Biochemist: This site on an HTH hxlR-type domain-containing protein from Enterobacterales mixes aromatic and proline rings with hydroxyl groups and charges of both signs. How does a 65-residue minibinder cover the nonpolar parts while satisfying the polar ones?

The target is: MQRTRLQDMPCPVARSLERVGEWWSILIIRDAFQGLTRFDEFQQSLQLSPTILTRRLKYLVESGILEKQLYHARPARYEYLLTERGNDFFPVIAALFHWGNQHFAPDGPAVILTDRRTGTPVEPILLNNTTQQPIRAEDVTIAAGSVRSDIINKRLALMHEKNVANVRYSPHSIESSKEK

The starting binder is: DELNEEEILEILRRLRRKYGVEKEYEAYAQFLEYVEDRGEPPNKDNLYAFLAERYGIDEDEVRRL

Co-folded model of the target and the binder:
């Protein structure tokens, strides 16, 4: 209810957070990539109350990240399977995995990401498809897309004004920023 | 009138062996969705109706437990 404002926002990060911004949701998706599909399996792995887990799984199904599939008729029993949309989330899981091990594992990693075929450690990176080089925050910016949005345009204008203010005091500074 | 999570799980656990409710957490989740979809409270009458409808358990038998 209180999160419907994020899904109405034009920012793709805000729209994503509406679906997965609750941190149990990302952990459920992590477990689904590890092959867990059944309510009791998720409950055993996460130790959530059944009430909380019910809401999170229902929301992931409503969001099109998981699909609920009957695997036993009487009594009815269900599996929760990653959809194509859910499978496309894997790069985000891999990034969180790597970042967490880099910054929040003071005694070393408790788990590591490995190649399924070779068993060797995997270090995920984000590449610019055009340059084949790692993407760094200082090398990219955000620009207006093909869909007009007044909210986005106002935010981009604010960011532009700050960047112009930071190139202050001389015309020489303006020429330097153009060389980027 | 409304049952809490542990009260519902206790009832489901009593039915576990006899009626095939051995996955009580999954049954609990289904019951919560059942009442939410109907806009109804999670009380005993609704739990017994759910069990009769989805698990085929006689409502009168459940009341005897």
């Amino acid at each position: 209810m209180q999160r419907t404002r994020l899904q109405d926002m034009p920012c793709p990060v805000a729209r994503s957070l509406e679906r997965v911004g609750e941190w149990w949701s990302i952990l459920i998706i992590r477990d689904a990539f590890q092959g867990l599909t059944r309510f009791d399996e998720f409950q055993q792995s996460l130790q959530l109350s059944p009430t909380i887990l019910t809401r999170r799984l229902k929301y992931l199904v409503e969001s099109g990240i998981l699909e609920k599939q009957l695997y036993h008729a009487r009594p009815a029993r269900y599996e929760y399977l990653l959809t194509e949309r859910g499978n496309d989330f894997f790069p985000v899981i891999a990034a969180l995995f790597h970042w967490g091990n880099q910054h929040f594992a003071p005694d070393g990693p408790a788990v590591i990401l490995t190649d399924r075929r070779t068993g060797t450690p995997v270090e995920p990176i984000l590449l610019n498809n055009t340059t084949q080089q790692p993407i760094r925050a200082e090398d990219v910016t955000i620009a207006a897309g093909s869909v007009r949005s007044d909210i986005i345009n106002k935010r981009l204008a604010l960011m532009h004004e700050k960047n112009v203010a930071n190139v202050r005091y001389s015309p020489h500074s303006i020429e330097s920023s153009k060389e980027k | 009138d409304e049952l809490n999570e542990e009260e519902i799980l206790e009832i489901l656990r009593r039915l576990r062996r006899k009626y095939g409710v051995e996955k009580e957490y999954e049954a609990y989740a289904q019951f919560l969705e059942y009442v939410e979809d109907r806009g109804e409270p999670p009380n005993k009458d609704n739990l017994y109706a759910f069990l009769a409808e989805r698990y085929g358990i006689d409502e009168d038998e459940v009341r005897r437990l």

Structural biologist: The binder lays its second helix across the site, with the first and third helices touching the edges. All structures and outcomes here are computed, not measured, and may be mistaken.

Biochemist: Take binder Tyr28 to Phe, in the second helix. The tyrosine rests against target Pro50 and Thr51 and hydrogen-bonds to the latter.

Structural biologist: Predicted binding is about the same, so the starting design remains the current lead. Phenylalanine touches both residues, and binder Glu5 gains a hydrogen bond to the Thr51 backbone. The hydroxyl seems dispensable.

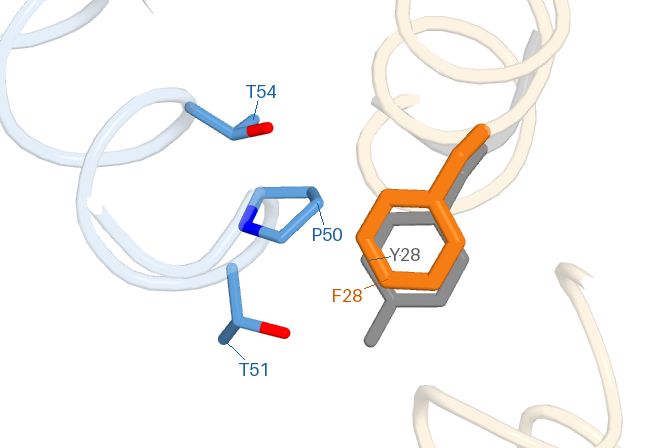
Tyr28 to Phe, with the old side chain gray, the new one orange, and target Pro50, Thr51 and Thr54 blue. Only one of the repeated predictions is pictured each time, with dashes for its possible hydrogen bonds; a bond that most other predictions lack is treated as absent in the text.

Biochemist: What about Arg54 to Tyr, in the binder's third helix? That arginine has no consistent contact with the target.

Structural biologist: The candidate scores below the current lead. Its position on the target is uncertain, so contacts cannot explain the loss.

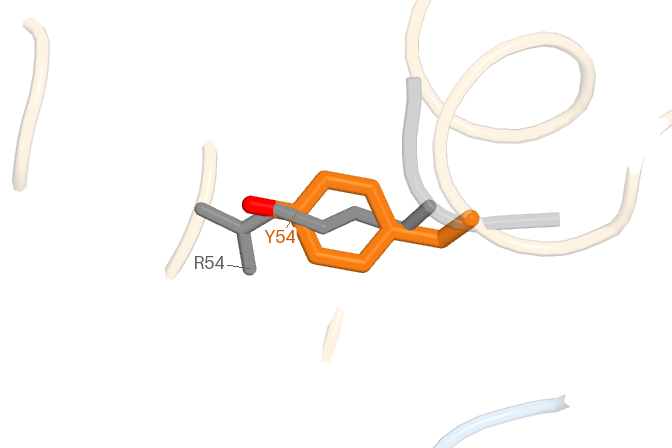
Arg54 to Tyr, with no target residue near enough to draw.

Biochemist: Binder Ala29, in the second helix, sits against target Phe39 and Thr54. What does Ala29 to Ser do?

Structural biologist: Predicted binding is stronger, and Ser29 is carried forward. Serine keeps both contacts and adds a hydrogen bond to target Thr54. It probably suits this spot by offering the threonine a polar partner with little extra bulk.

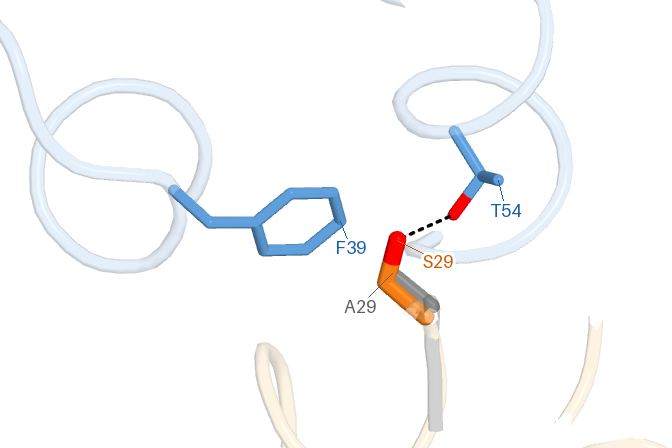
Ala29 to Ser, beside target Phe39 and Thr54.

Biochemist: And Tyr55 to Phe, where the binder's third helix leans on target Pro75?

Structural biologist: It scores about level with the current lead, so Tyr55 stays. Phenylalanine also meets Pro75, suggesting that the ring is what makes this contact.

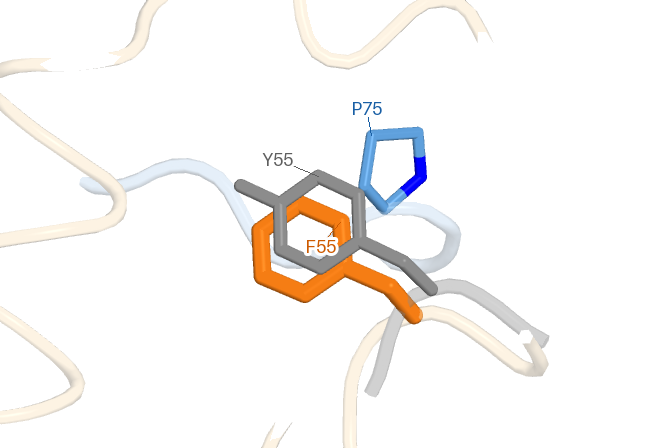
Tyr55 to Phe, beside target Pro75.

Biochemist: In the second helix, binder Leu32 touches target Thr51. How does Leu32 to Asn fare?

Structural biologist: Predicted binding is far weaker, and no reliable arrangement of the complex emerges. Leucine may cover the threonine's methyl group in a way a polar amide cannot. Asparagine is also a poorer helix former.

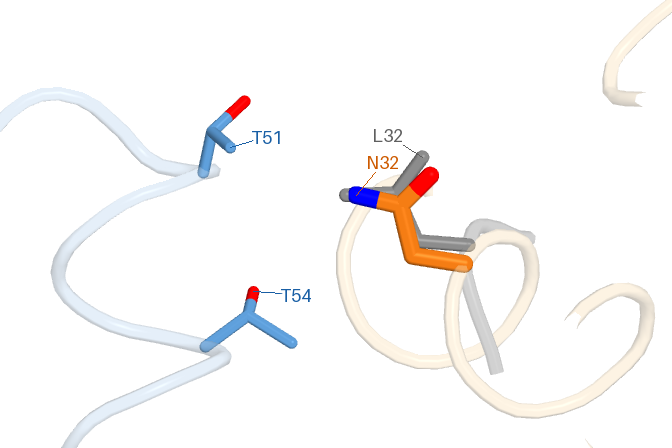
Leu32 to Asn, near target Thr51 and Thr54.

Biochemist: Lys23 lies in the loop before the binder's second helix, against target Arg77, which is also positive. What happens with Lys23 to Asp?

Structural biologist: This candidate scores above the current lead and replaces it. Asp23 forms a salt bridge with Arg77, so the likely benefit is exchanging repulsion for attraction. Binder Glu5 also gains a hydrogen bond to target Ser49, and binder Leu9 reaches target Pro50, although binder Glu24 now sits near the negative target Asp40.

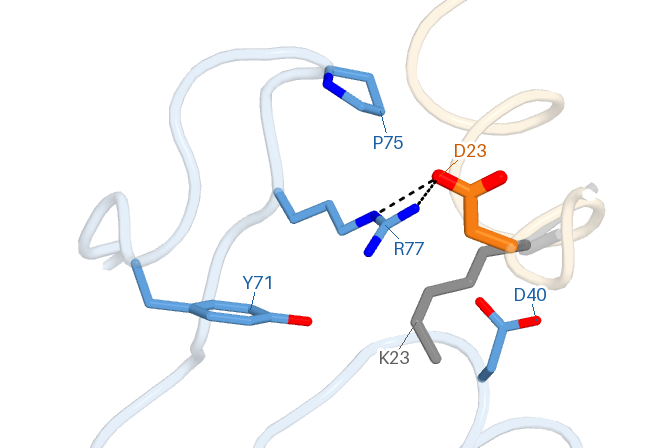
Lys23 to Asp, with target Asp40, Tyr71, Pro75 and Arg77.

Biochemist: Consider Glu5 to Tyr, Glu26 to Asp, Tyr28 to Met and Glu33 to Asp together. In the first helix, Glu5 hydrogen-bonds to target Ser49 and Thr51 and touches Pro50. In the second, Glu26 lies against target Phe39 and Arg77, with hydrogen bonds to Asp40 and Tyr78. Tyr28 meets target Pro50 and Thr51, and Glu33 forms a salt bridge with target Lys68.

Structural biologist: The combination scores far below the current lead and cannot be placed with confidence. The shorter aspartates may fall short of their partners, and tyrosine may disrupt Glu5's hydrogen bonds, but no single mutation can be blamed.

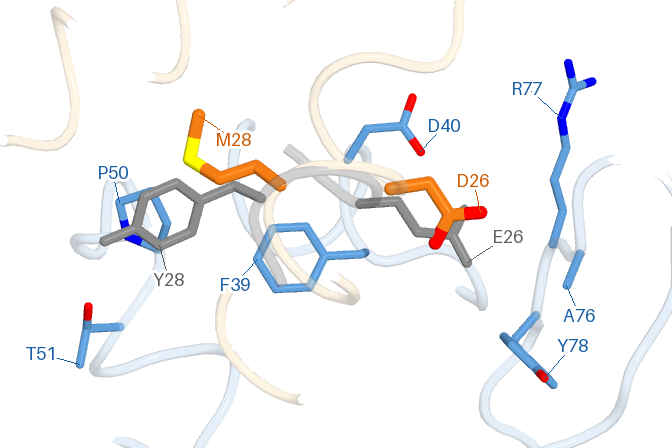
Glu26 to Asp and Tyr28 to Met, with target residues including Phe39, Pro50, Thr51 and Arg77.

Biochemist: What about Asp23 to Glu, Ser29 to Trp, Glu33 to Gln and Arg54 to Leu? Asp23 and Glu33 pair with target Arg77 and Lys68, respectively, and Ser29 meets target Phe39 and Thr54. Binder Arg54 by now touches target Pro75 and hydrogen-bonds to the Ala76 backbone, close to Arg77.

Structural biologist: Predicted binding is much weaker, with no dependable model of the complex. Tryptophan could crowd the space serine occupies, and glutamine cannot form a salt bridge, though these effects cannot be separated from the other mutations.

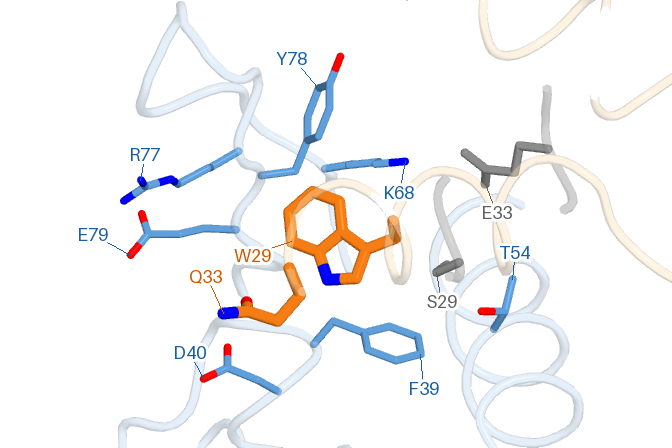
Ser29 to Trp and Glu33 to Gln, with target residues including Phe39, Thr54 and Lys68.

Biochemist: Binder Glu24, at the start of the second helix, is near the like-charged target Asp40. What comes of Glu24 to Arg?

Structural biologist: It scores below the current lead. Arginine only grazes Asp40, while binder Asp23 now lies against that acid. Binder Glu26 gains a salt bridge to target Arg77, but binder Arg54 loses its hold on target Pro75 and Ala76. The charge reversal seems to relocate the repulsion while costing contacts elsewhere.

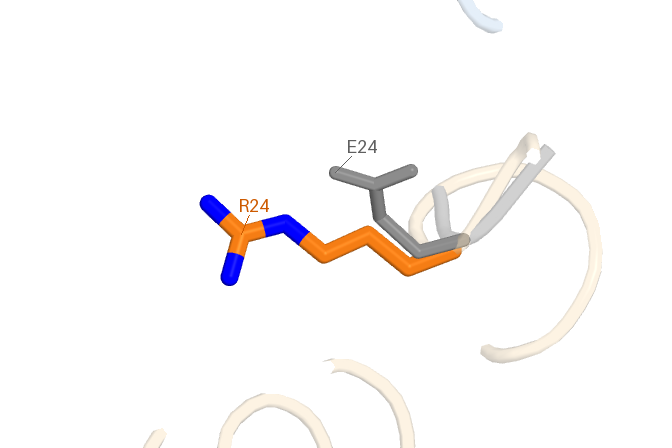
Glu24 to Arg, with no target residue within drawing distance.

Biochemist: How does Arg54 to Tyr fare in this lead, where the binder's arginine reaches target Pro75 and Ala76?

Structural biologist: Predicted binding is far weaker. Tyrosine finds no lasting partner, and among other shifts, binder Leu9 leaves target Pro50. Losing arginine's hydrogen bond may contribute, but tyrosine is also disfavored in the starting design, which lacks that bond, so the explanation is incomplete.

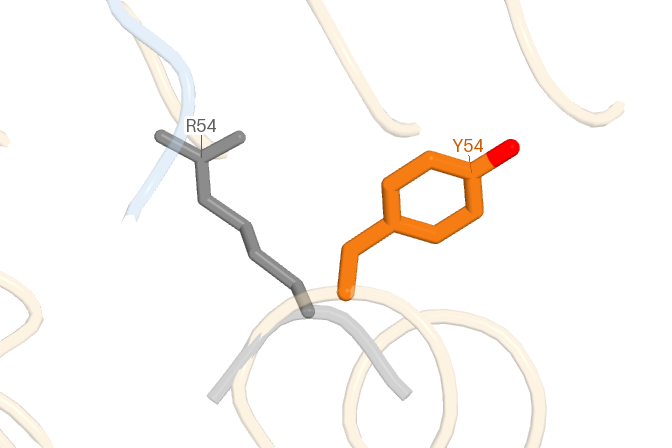
Arg54 to Tyr, with the old binder overlaid on the new pose and no target residue close enough to show.

Biochemist: And Glu22 to Ala, in the binder's loop? The glutamate just brushes target Asp40.

Structural biologist: Predicted binding is essentially unchanged, and Glu22 stays. Alanine's contact is equally marginal, so this side chain probably contributes little here.

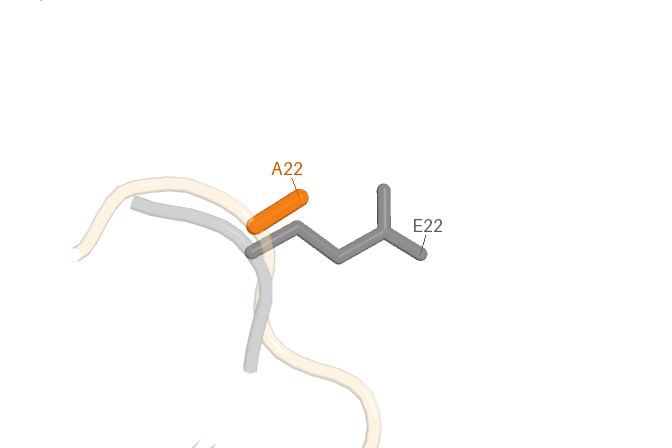
Glu22 to Ala, with no target residue near enough to appear.

Biochemist: What about Arg54 to Phe, again replacing the binder arginine that touches target Pro75 and bonds to Ala76?

Structural biologist: That scores below the current lead. The ring only skims those residues and cannot donate the hydrogen bond. Other contacts rearrange, with binder Glu5 losing its bond to target Ser49 and binder Leu9 leaving target Pro50. Arginine's flexible, polar side chain appears to fit better than either aromatic ring.

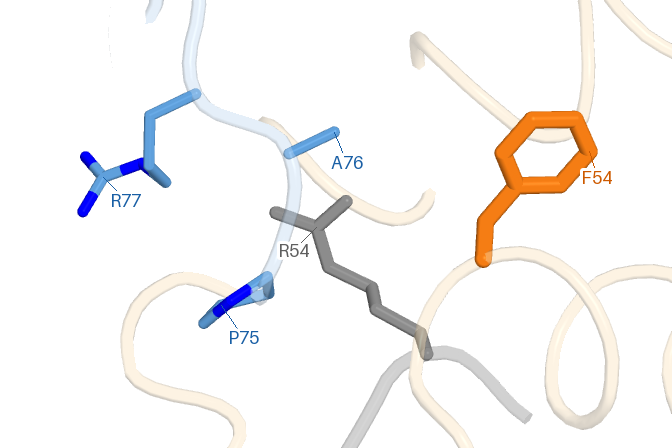
Arg54 to Phe, near target Pro75, Ala76 and Arg77.

Biochemist: Binder Asp23 has its salt bridge to target Arg77. What follows from Asp23 to Leu?

Structural biologist: Predicted binding is weaker. Leucine makes no persistent target contact, and binder Leu9 and Tyr25 lose their packing against target Pro50 and Asp40, respectively. It probably gives up an attraction without supplying anything in return.

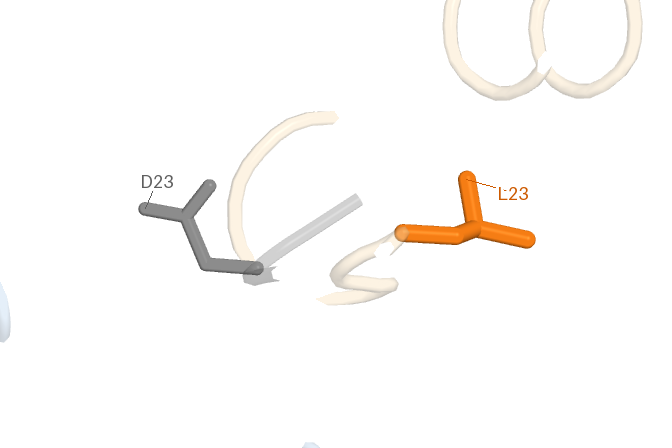
Asp23 to Leu, with the old binder overlaid on the new pose and no target residue close enough to draw.

Biochemist: Take Glu5 to Tyr, Glu24 to Thr, Tyr25 to Leu and Leu32 to Ala. Glu5 bonds to target Ser49 and Thr51, Glu24 is near target Asp40, and Leu32 touches target Thr51. Tyr25, in the second helix, spans target Phe39, Asp40, Gln43 and Pro50.

Structural biologist: This candidate scores far below the current lead, and how it would sit is unclear. Shrinking Tyr25 and Leu32 plausibly removes packing surface, but the mutations at 5 and 24 could also contribute.

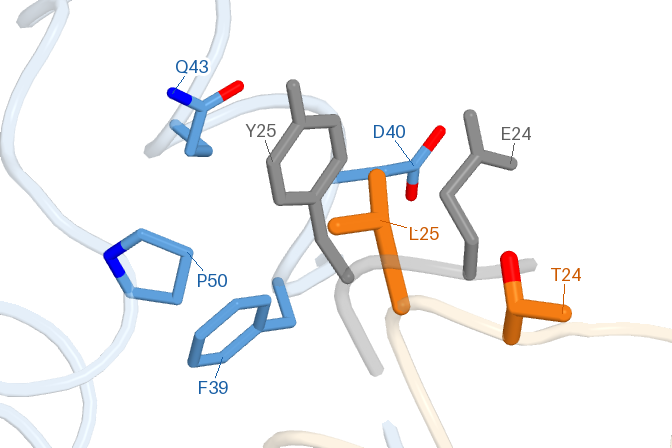
Tyr25 to Leu and Glu24 to Thr, with target Phe39, Asp40, Gln43 and Pro50.

Biochemist: Take Asp23 to Gly, Glu24 to Leu, Tyr28 to Phe and Pro41 to Glu. Asp23 pairs with target Arg77, Glu24 is near target Asp40, and Tyr28 meets target Pro50 and Thr51. Pro41, in a binder loop, has no regular target contact.

Structural biologist: Predicted binding is stronger, and all four mutations are kept. Gly23 hardly contacts the target, but binder Glu26 now forms a salt bridge with Arg77. Leu24 hydrogen-bonds through its backbone to Asp40, Phe28 keeps the ring contacts, and Glu41 has no steady partner. Removing acids near Asp40 may outweigh losing Asp23's bridge, although no mutation can take the credit alone. The Glu26 bridge also appears in lower-scoring candidates.

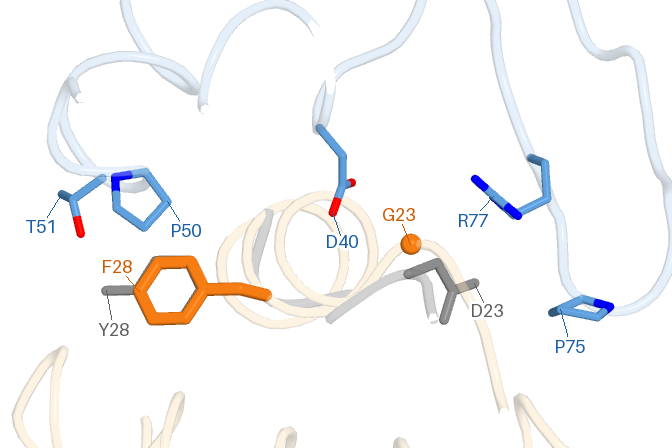
Tyr28 to Phe and Asp23 to Gly, with target Asp40, Pro50, Thr51, Pro75 and Arg77.

Biochemist: Which design is best overall?

Structural biologist: That candidate, which scores far above the start and has a confidently predicted interface. Relative to the start, it carries Lys23 to Gly, Glu24 to Leu, Tyr28 to Phe, Ala29 to Ser and Pro41 to Glu.

Its sequence is: DELNEEEILEILRRLRRKYGVEGLYEAFSQFLEYVEDRGEEPNKDNLYAFLAERYGIDEDEVRRL

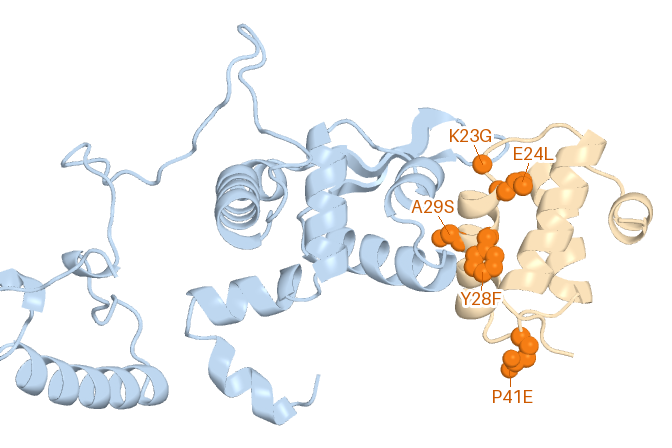
The final complex, with the target pale blue, the binder pale orange, and side chains that differ from the start as orange spheres.

Biochemist: So what does this target want from a binder?

Structural biologist: The predictions favor a helix covering target Phe39, Pro50 and Thr51, with rings at binder positions 25 and 28, leucine at 32, and a small hydrogen-bonding serine at 29 facing target Thr54. Around these, binder Glu5 bonds to target Ser49 and Thr51, while binder Glu26 and Glu33 pair with target Arg77 and Lys68. Positions 5, 25, 26 and 33 change only in combinations, so their individual needs are less certain.

At target Pro75 and Ala76, the models favor keeping binder Arg54, alongside Gln30 and either tyrosine or phenylalanine at 55. Near target Asp40, the best design uses backbone hydrogen bonds and leaves binder positions 23 and 24 uncharged, though aspartate at 23 scores above lysine or leucine. The predictions argue against those two residues at 23, arginine at 24, asparagine at 32, and tyrosine or phenylalanine at 54.